The target was the FF domain of the Caenorhabditis elegans WW domain-containing protein ZK1098.1: RDKEKKEEDRKRDIAAFSHVLQSMEQITYKTTWAQAQRILYENPQFAERKDLHFMDKEDALTVFEDHIKQ

The starting binder was an antibody Fv (H: and L: mark heavy- and light-chain residues, target residues have no prefix, and each chain is numbered sequentially): VH: EVQLVESGGGLVQPGGSLRLSCAASGFTIGRYIMNWVRQAPGKGLEWVGEIDQIDFGGTTHYAESVKGRFTISRDDSKNSLYLQMNSLKTEDTAVYYCARFPVKVPKGASEDMRKSPWGQGTTVTVSS VL: DIVMTQTPLSLSVTPGQPASISCKSSQSILSWFAQSALNWVLQKPGQSPQRLIYEVSNRDSGVPDRFSGSGSGTDFTLKISRVEAEDVGVYYCMQLHSPRTFGQGTKLEIK

In silico complex, binder last:
């Protein structure tokens, strides 16, 4: 069903974004969301992540906030 | 120089199998999402499938019309992409292209990242 | 799947005259960067397809400035301000979600 497929896609996007953030040493606990967005926007490795370019913005923020608390 | 070259096309009977190759030069194929696209005679472009970057598990996705019959793979040591086509049908007759489709072109991107190369294509004819 | 609908499917244009091609998506293709993931691809007679425009409005290297792209969300347009003989071919819009899909193509011919 479309709803289950959307939820599966959402979970995959969350995991993929977390993986991208974990690979980026430029992102630290001091990095603001605005700074992170600019870094990601120009990041060559992120350029291929079509799935992340279309993920839910609130999900992306949540993933980012969880990442920098580590 | 960034380049893609397809090969392995030919004539095959319905129900048969064929393996296409795509040799990449000027960039490391596993760093990018790679795609197969086909074009039936006199028709438009149809996306066939993709293989993800190595760093993201190299997973594959396919158009519904080819799911279960076609398999995309990559050999990093040969910098090559493959399309294994099984249970071929006459509607699979087409020119097959490999290509790269960047979603975002970042400032300061290297030449290999900025380009969206297509190969010259290889022809598959499925006929009895 | 996101369906991309191009209009017209065929254009016959006198050299020097403008041309306009519409591409509509069945649902929004706007990213969280507030960018739409839409490319225009040109296939000239006897050649492989080539990217012409990326991210709605950015011309690829070597593409003349008479080509311009615009739009957002679901409605996109490719314009050629003055058509030249070298512009003949089939123009496709393409969205970059999963699965990726193309419009039907618009064949541009010279009158």

All complexes were modelled, so both structures and binding outcomes are predictions rather than measurements.

## Mutant 1

H:Tyr32His/L:Gln35Tyr/L:His97Ala left predicted affinity essentially unchanged. The swaps lay in CDR-H1, CDR-L1 and CDR-L3, but neither this mutant nor the start adopted a reliable binding orientation, so their contacts could not be compared. The start remained the current lead.

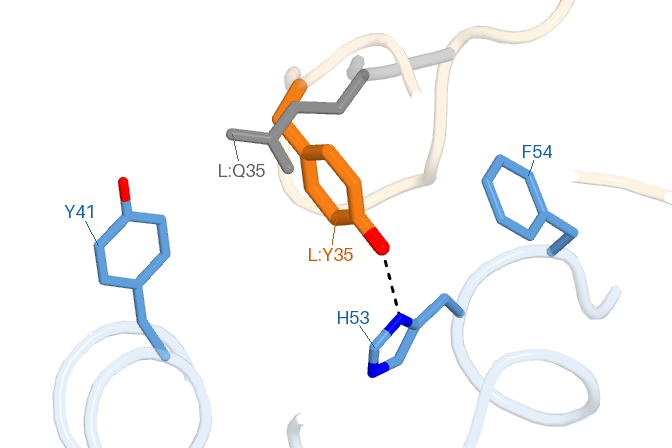
L:Gln35Tyr is shown with the old side chain in gray, the new in orange, and target Tyr41, His53 and Phe54 in blue. The close-ups each come from a single predicted structure, whose polar contacts are dashed; the text follows the consensus of the predictions, so the two can differ.

## Mutant 2

With H:Lys104His/L:Gln35Tyr/L:Arg100Tyr, predicted affinity increased greatly, and this mutant became the current lead. A defined complex emerged. In CDR-H3, H:His104 hydrogen-bonded to the Tyr41 backbone and lay against Tyr41 and Ala47. L:Tyr35 nestled among Tyr41, His53 and Phe54, hydrogen-bonding to His53, while L:Tyr100 in CDR-L3 both touched and hydrogen-bonded to Lys50.

Removing positive charge near Lys50 may have relieved repulsion. L:Tyr35 had not sufficed in mutant 1, although no single swap could be credited here.

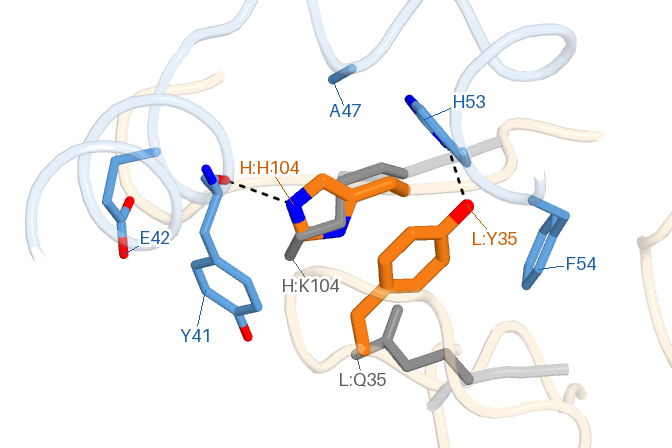
H:Lys104His and L:Gln35Tyr appear with target Tyr41, Glu42, Ala47, His53 and Phe54.

## Mutant 3

H:Val103Gln/L:Phe33Trp/L:Glu55Met was expected to hurt binding severely. In the current lead, H:Val103 rested against Lys50, L:Phe33 fitted among Gln37, Leu40, Tyr41, Phe46 and His53, and L:Glu55 in CDR-L2 grazed Tyr41. The mutant could not be placed reliably. A polar replacement for valine or a bulkier ring may have disturbed the packing.

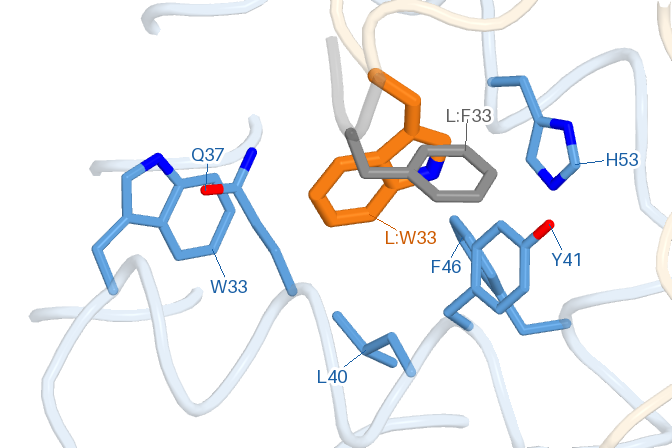
L:Phe33Trp is drawn with target Gln37, Leu40, Tyr41, Phe46 and His53.

## Mutant 4

Predicted affinity decreased sharply with H:Glu50Trp/H:His104Phe/L:Ala34Val, and the defined complex was lost. Tryptophan could not reproduce the salt bridge from H:Glu50 in CDR-H2 to Lys50, nor could a phenyl ring supply histidine's hydrogen bond to the Tyr41 backbone. Valine also added bulk where L:Ala34 had only brushed Tyr41. Any of these could have contributed.

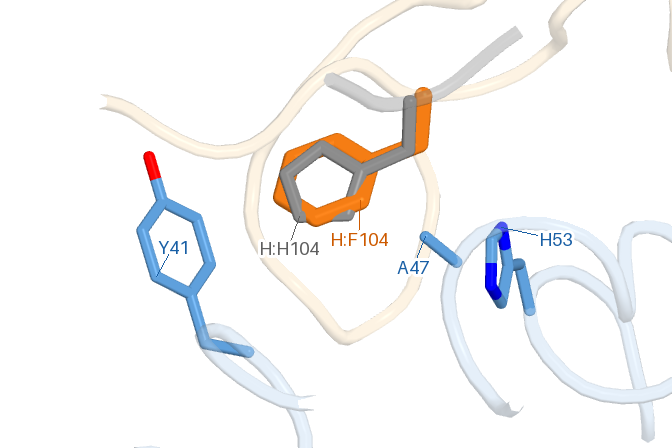
H:His104Phe is shown with target Tyr41, Ala47 and His53.

## Mutant 5

H:Met113Tyr/L:Leu30Met/L:Trp32Tyr probably decreased predicted affinity. L:Trp32 in CDR-L1 had occupied a largely hydrophobic pocket and hydrogen-bonded to the backbone of Leu52 and His53. Tyrosine still reached Trp33, Gln37, Lys57 and Ala60, but lost Phe17, Leu40, Phe46, Met55 and the hydrogen bonds, suggesting a poorer fit. H:Tyr113 in CDR-H3 retained methionine's contact with Pro44, while L:Met30 gave up a marginal one with Phe54.

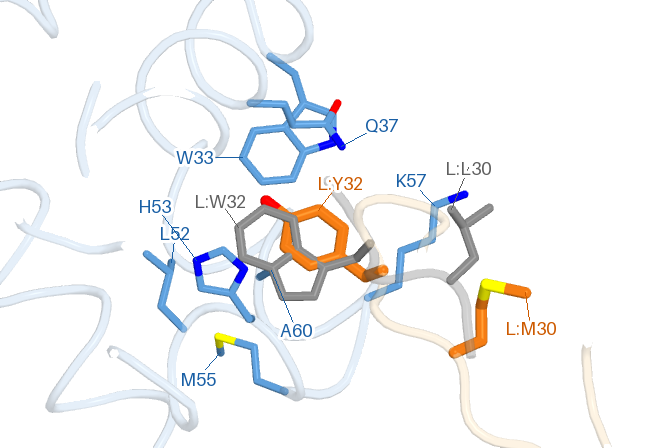
L:Trp32Tyr and L:Leu30Met appear with target Trp33, Gln37, Leu52, His53 and Met55.

## Mutant 6

For H:His104Met/L:Ser31Met/L:His97Met, the predicted decrease in affinity was large, and no dependable binding mode remained. Methionine lacked the ring nitrogens that let H:His104 bond to the Tyr41 backbone. L:Ser31 and L:His97 had both bordered Phe54, where long, flexible replacements may have been hard to accommodate.

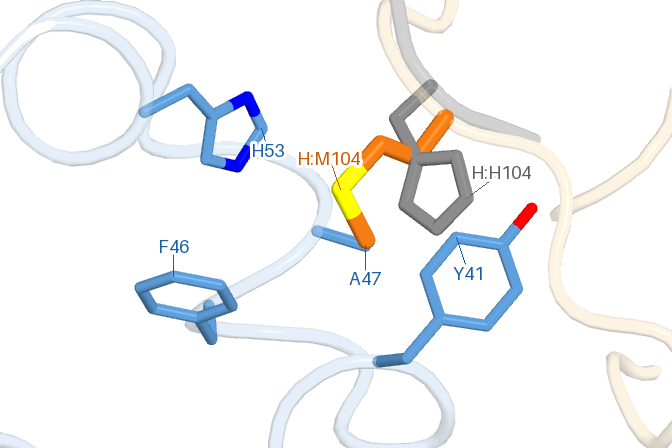
H:His104Met is drawn with target Tyr41, Phe46, Ala47 and His53.

## Mutant 7

H:Val103Glu/H:His104Tyr/L:His97Leu was expected to hurt greatly, and the binder's placement became uncertain. The replaced residues had contacted Lys50, Tyr41, Ala47 and Phe54. Any attraction between the new glutamate and Lys50 did not rescue the combination. Together with mutants 4 and 6, this suggested that H:104 needed histidine's compact, polar ring, although that position was never changed alone.

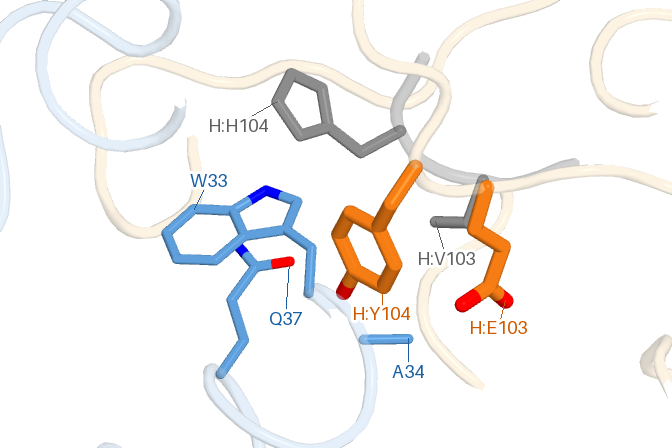
H:His104Tyr and H:Val103Glu appear with target Trp33, Ala34 and Gln37, with the old binder overlaid on the new pose.

## Mutant 8

H:Gln53Pro/L:Trp32Leu/L:His97Ala made no appreciable difference to predicted affinity, so mutant 2 remained the current lead. L:Leu32 made main-chain hydrogen bonds to Gln37 and His53, but its packing shrank to His53 and Lys57. L:Ala97 still met Phe54, and H:Pro53, like glutamine, only skimmed Glu48.

Elsewhere, L:Tyr100 lost its hydrogen bond to Lys50. New contacts from H:Tyr32 and the H:Ile33 backbone to Glu48, and from H:Pro106 to Pro44, may have offset the losses.

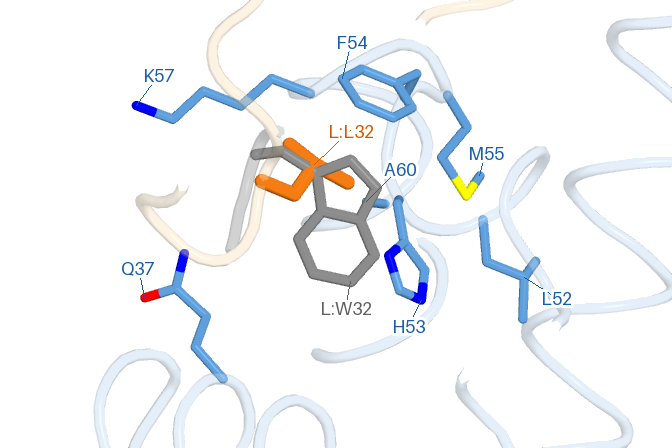
L:Trp32Leu is shown with target Gln37, Leu52, His53, Met55 and Lys57.

## Mutant 9

With H:Met113Tyr/L:Trp32Leu/L:His97Ala, predicted affinity decreased. The light-chain swaps made the same contacts as in mutant 8, so the difference pointed to the presence of H:Tyr113 or the absence of H:Pro53. Tyrosine still lay against Pro44, and the heavy chain gained contacts with Glu42 and Glu48, so contacts alone did not explain the gap.

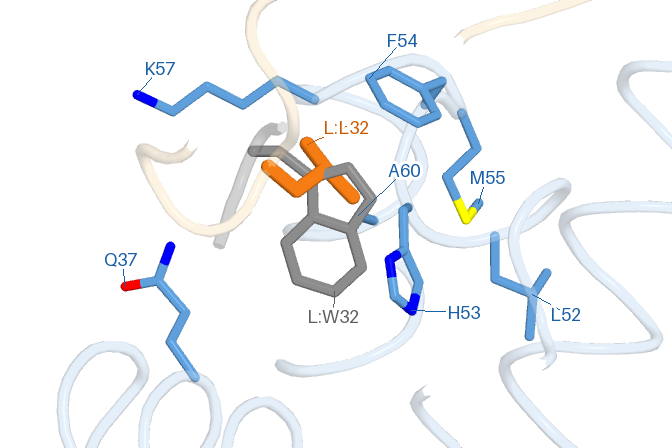
L:Trp32Leu is drawn with target Gln37, His53, Phe54, Lys57 and Ala60.

## Mutant 10

L:Ile29Ser/L:Phe33Trp/L:Tyr35Gln, all in CDR-L1, was expected to hurt. L:Gln35 merely grazed Tyr41, surrendering tyrosine's aromatic packing and its hydrogen bond to His53. That seemed the likeliest cause, though L:Trp32 also lost some contacts. L:Trp33 kept phenylalanine's partners and added a hydrogen bond to the Gln37 backbone, while L:29 stayed peripheral.

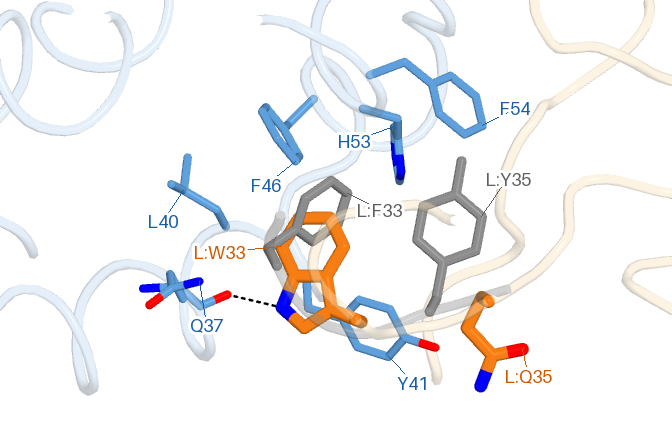
L:Phe33Trp and L:Tyr35Gln appear with target Gln37, Tyr41, Phe46, His53 and Phe54.

## Mutant 11

H:Phe56Met/L:Ile29Leu/L:His97Ala increased predicted affinity, and all three swaps joined the current lead. In CDR-H2, H:Met56 kept phenylalanine's contact with Arg49 but not with Glu48. L:Leu29 still brushed Phe54, and L:Ala97 still lay against it. These contacts explained little, but L:Ser31 and L:Trp32 now packed against His53, suggesting that CDR-L1 sat more snugly.

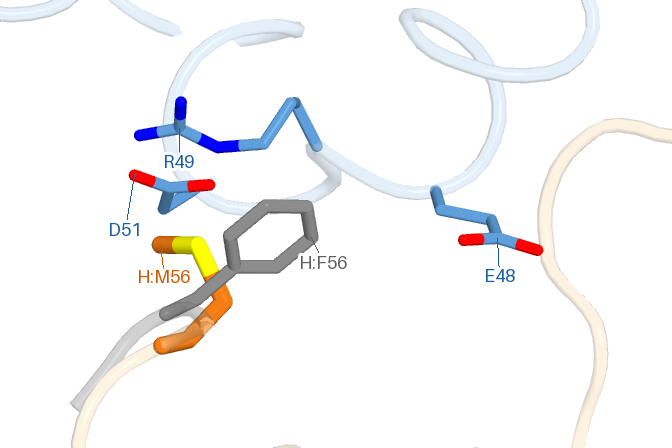
H:Phe56Met is shown with target Glu48, Arg49 and Asp51.

## Mutant 12

H:Met113Phe/L:Ala34Gly was expected to help, and this mutant became the current lead. Whereas methionine had touched Pro44, H:Phe113 lay across Ala47 and Glu48. Tyrosine had never made that shift, perhaps because of its hydroxyl or the accompanying swaps. L:Gly34 stayed at the edge of Tyr41 but may have let its loop adjust, since the L:Trp32 backbone traded a hydrogen bond to Gln37 for one to the His53 backbone.

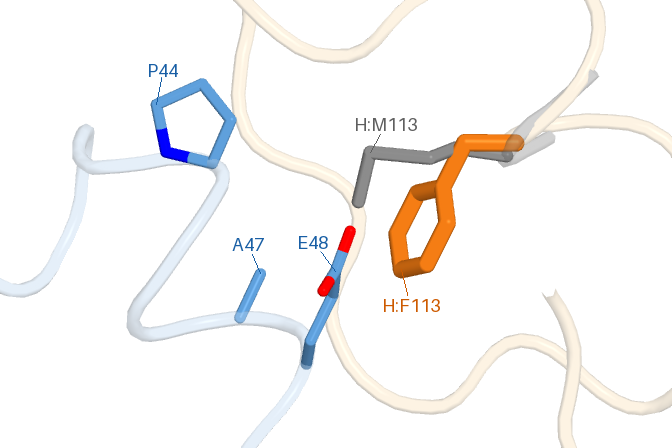
H:Met113Phe is drawn with target Pro44, Ala47 and Glu48.

## Mutant 13

H:Gly108Ser/L:Trp32Phe/L:Pro99Lys brought a steep decrease in predicted affinity. L:Phe32, smaller than tryptophan and lacking its ring NH, lost the side-chain hydrogen bonding and the packing against Gln37, Leu40, Phe46 and Phe54. H:Ser108 gained a hydrogen bond to the Glu42 backbone, but H:His104 and H:Phe113 left Ala47.

Because mutant 8 had tolerated leucine at L:32, lost pocket contacts might not account for everything. L:Lys99 made no lasting target contact, yet removing proline could have loosened CDR-L3.

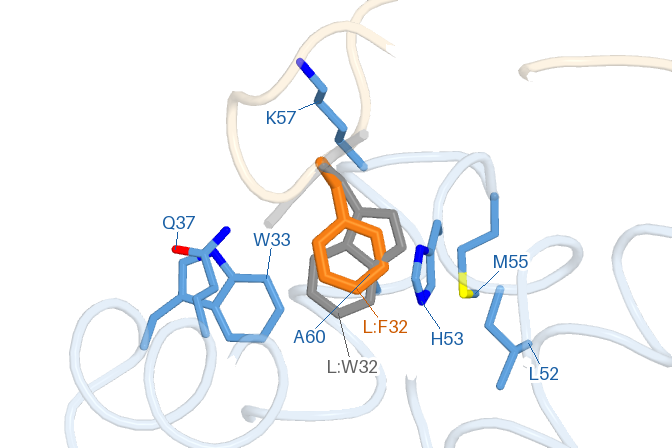
L:Trp32Phe appears with target Trp33, Gln37, Leu52, His53 and Met55.

## Mutant 14

With L:Trp32Ile/L:Tyr100Thr, predicted affinity decreased. Isoleucine made main-chain hydrogen bonds but packed only against His53, Met55 and Ala60. The short threonine scarcely reached Lys50, forfeiting tyrosine's hydrogen bond and packing. New heavy-chain contacts with Glu48 apparently did not compensate.

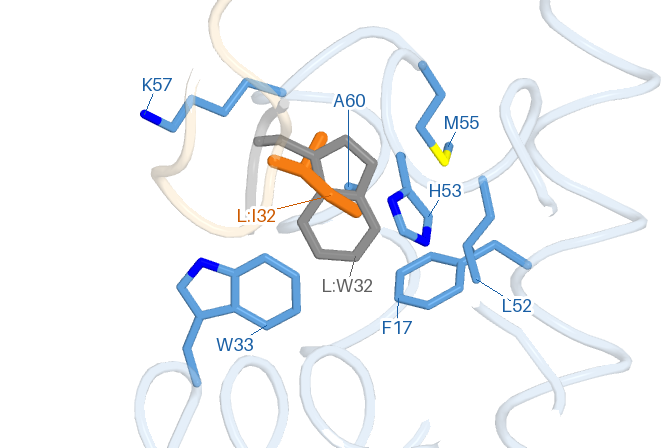
L:Trp32Ile is shown with target Phe17, Trp33, His53, Met55 and Ala60.

## What the predictions favored

Mutant 12 was the best design overall, with predicted affinity far above the start. It carried H:Phe56Met/H:Lys104His/H:Met113Phe and L:Ile29Leu/L:Ala34Gly/L:Gln35Tyr/L:His97Ala/L:Arg100Tyr.

Its sequence was: VH: EVQLVESGGGLVQPGGSLRLSCAASGFTIGRYIMNWVRQAPGKGLEWVGEIDQIDMGGTTHYAESVKGRFTISRDDSKNSLYLQMNSLKTEDTAVYYCARFPVHVPKGASEDFRKSPWGQGTTVTVSS VL: DIVMTQTPLSLSVTPGQPASISCKSSQSLLSWFGYSALNWVLQKPGQSPQRLIYEVSNRDSGVPDRFSGSGSGTDFTLKISRVEAEDVGVYYCMQLASPYTFGQGTKLEIK

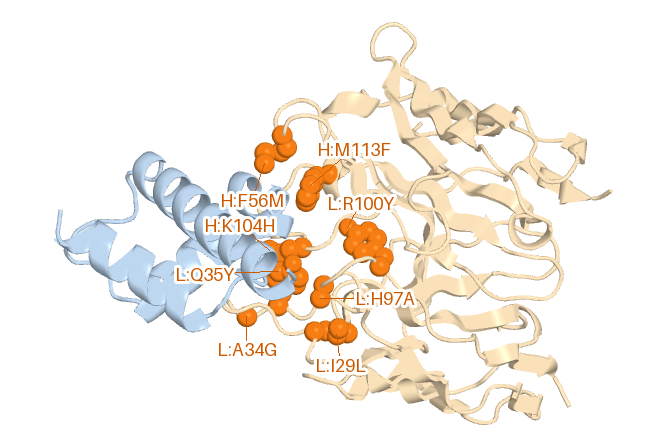
The final complex shows the target in pale blue, the binder in pale orange, and side chains that differ from the start as orange spheres.

The predictions favored an aromatic CDR-L1: tryptophan at L:32 to fill the pocket and bond to the Leu52–His53 backbone, phenylalanine at L:33 against Leu40, Tyr41 and Phe46, and tyrosine at L:35 among Tyr41, His53 and Phe54. In CDR-H3, they favored histidine at H:104 for the Tyr41 backbone and phenylalanine at H:113 over Ala47 and Glu48. Target Lys50 was best surrounded by an acid at H:50, tyrosine at L:100, and the nonpolar H:Ile33 and H:Val103. Small residues at L:34 and L:97, and methionine at H:56, accompanied gains.

The predictions disfavored combinations that replaced H:His104, removed the partners of Lys50, enlarged L:Phe33, gave up L:Tyr35 or put tyrosine at H:113. Shrinking L:Trp32 was at best tolerated. Because the swaps always came in groups, each of these single-position preferences remained an inference.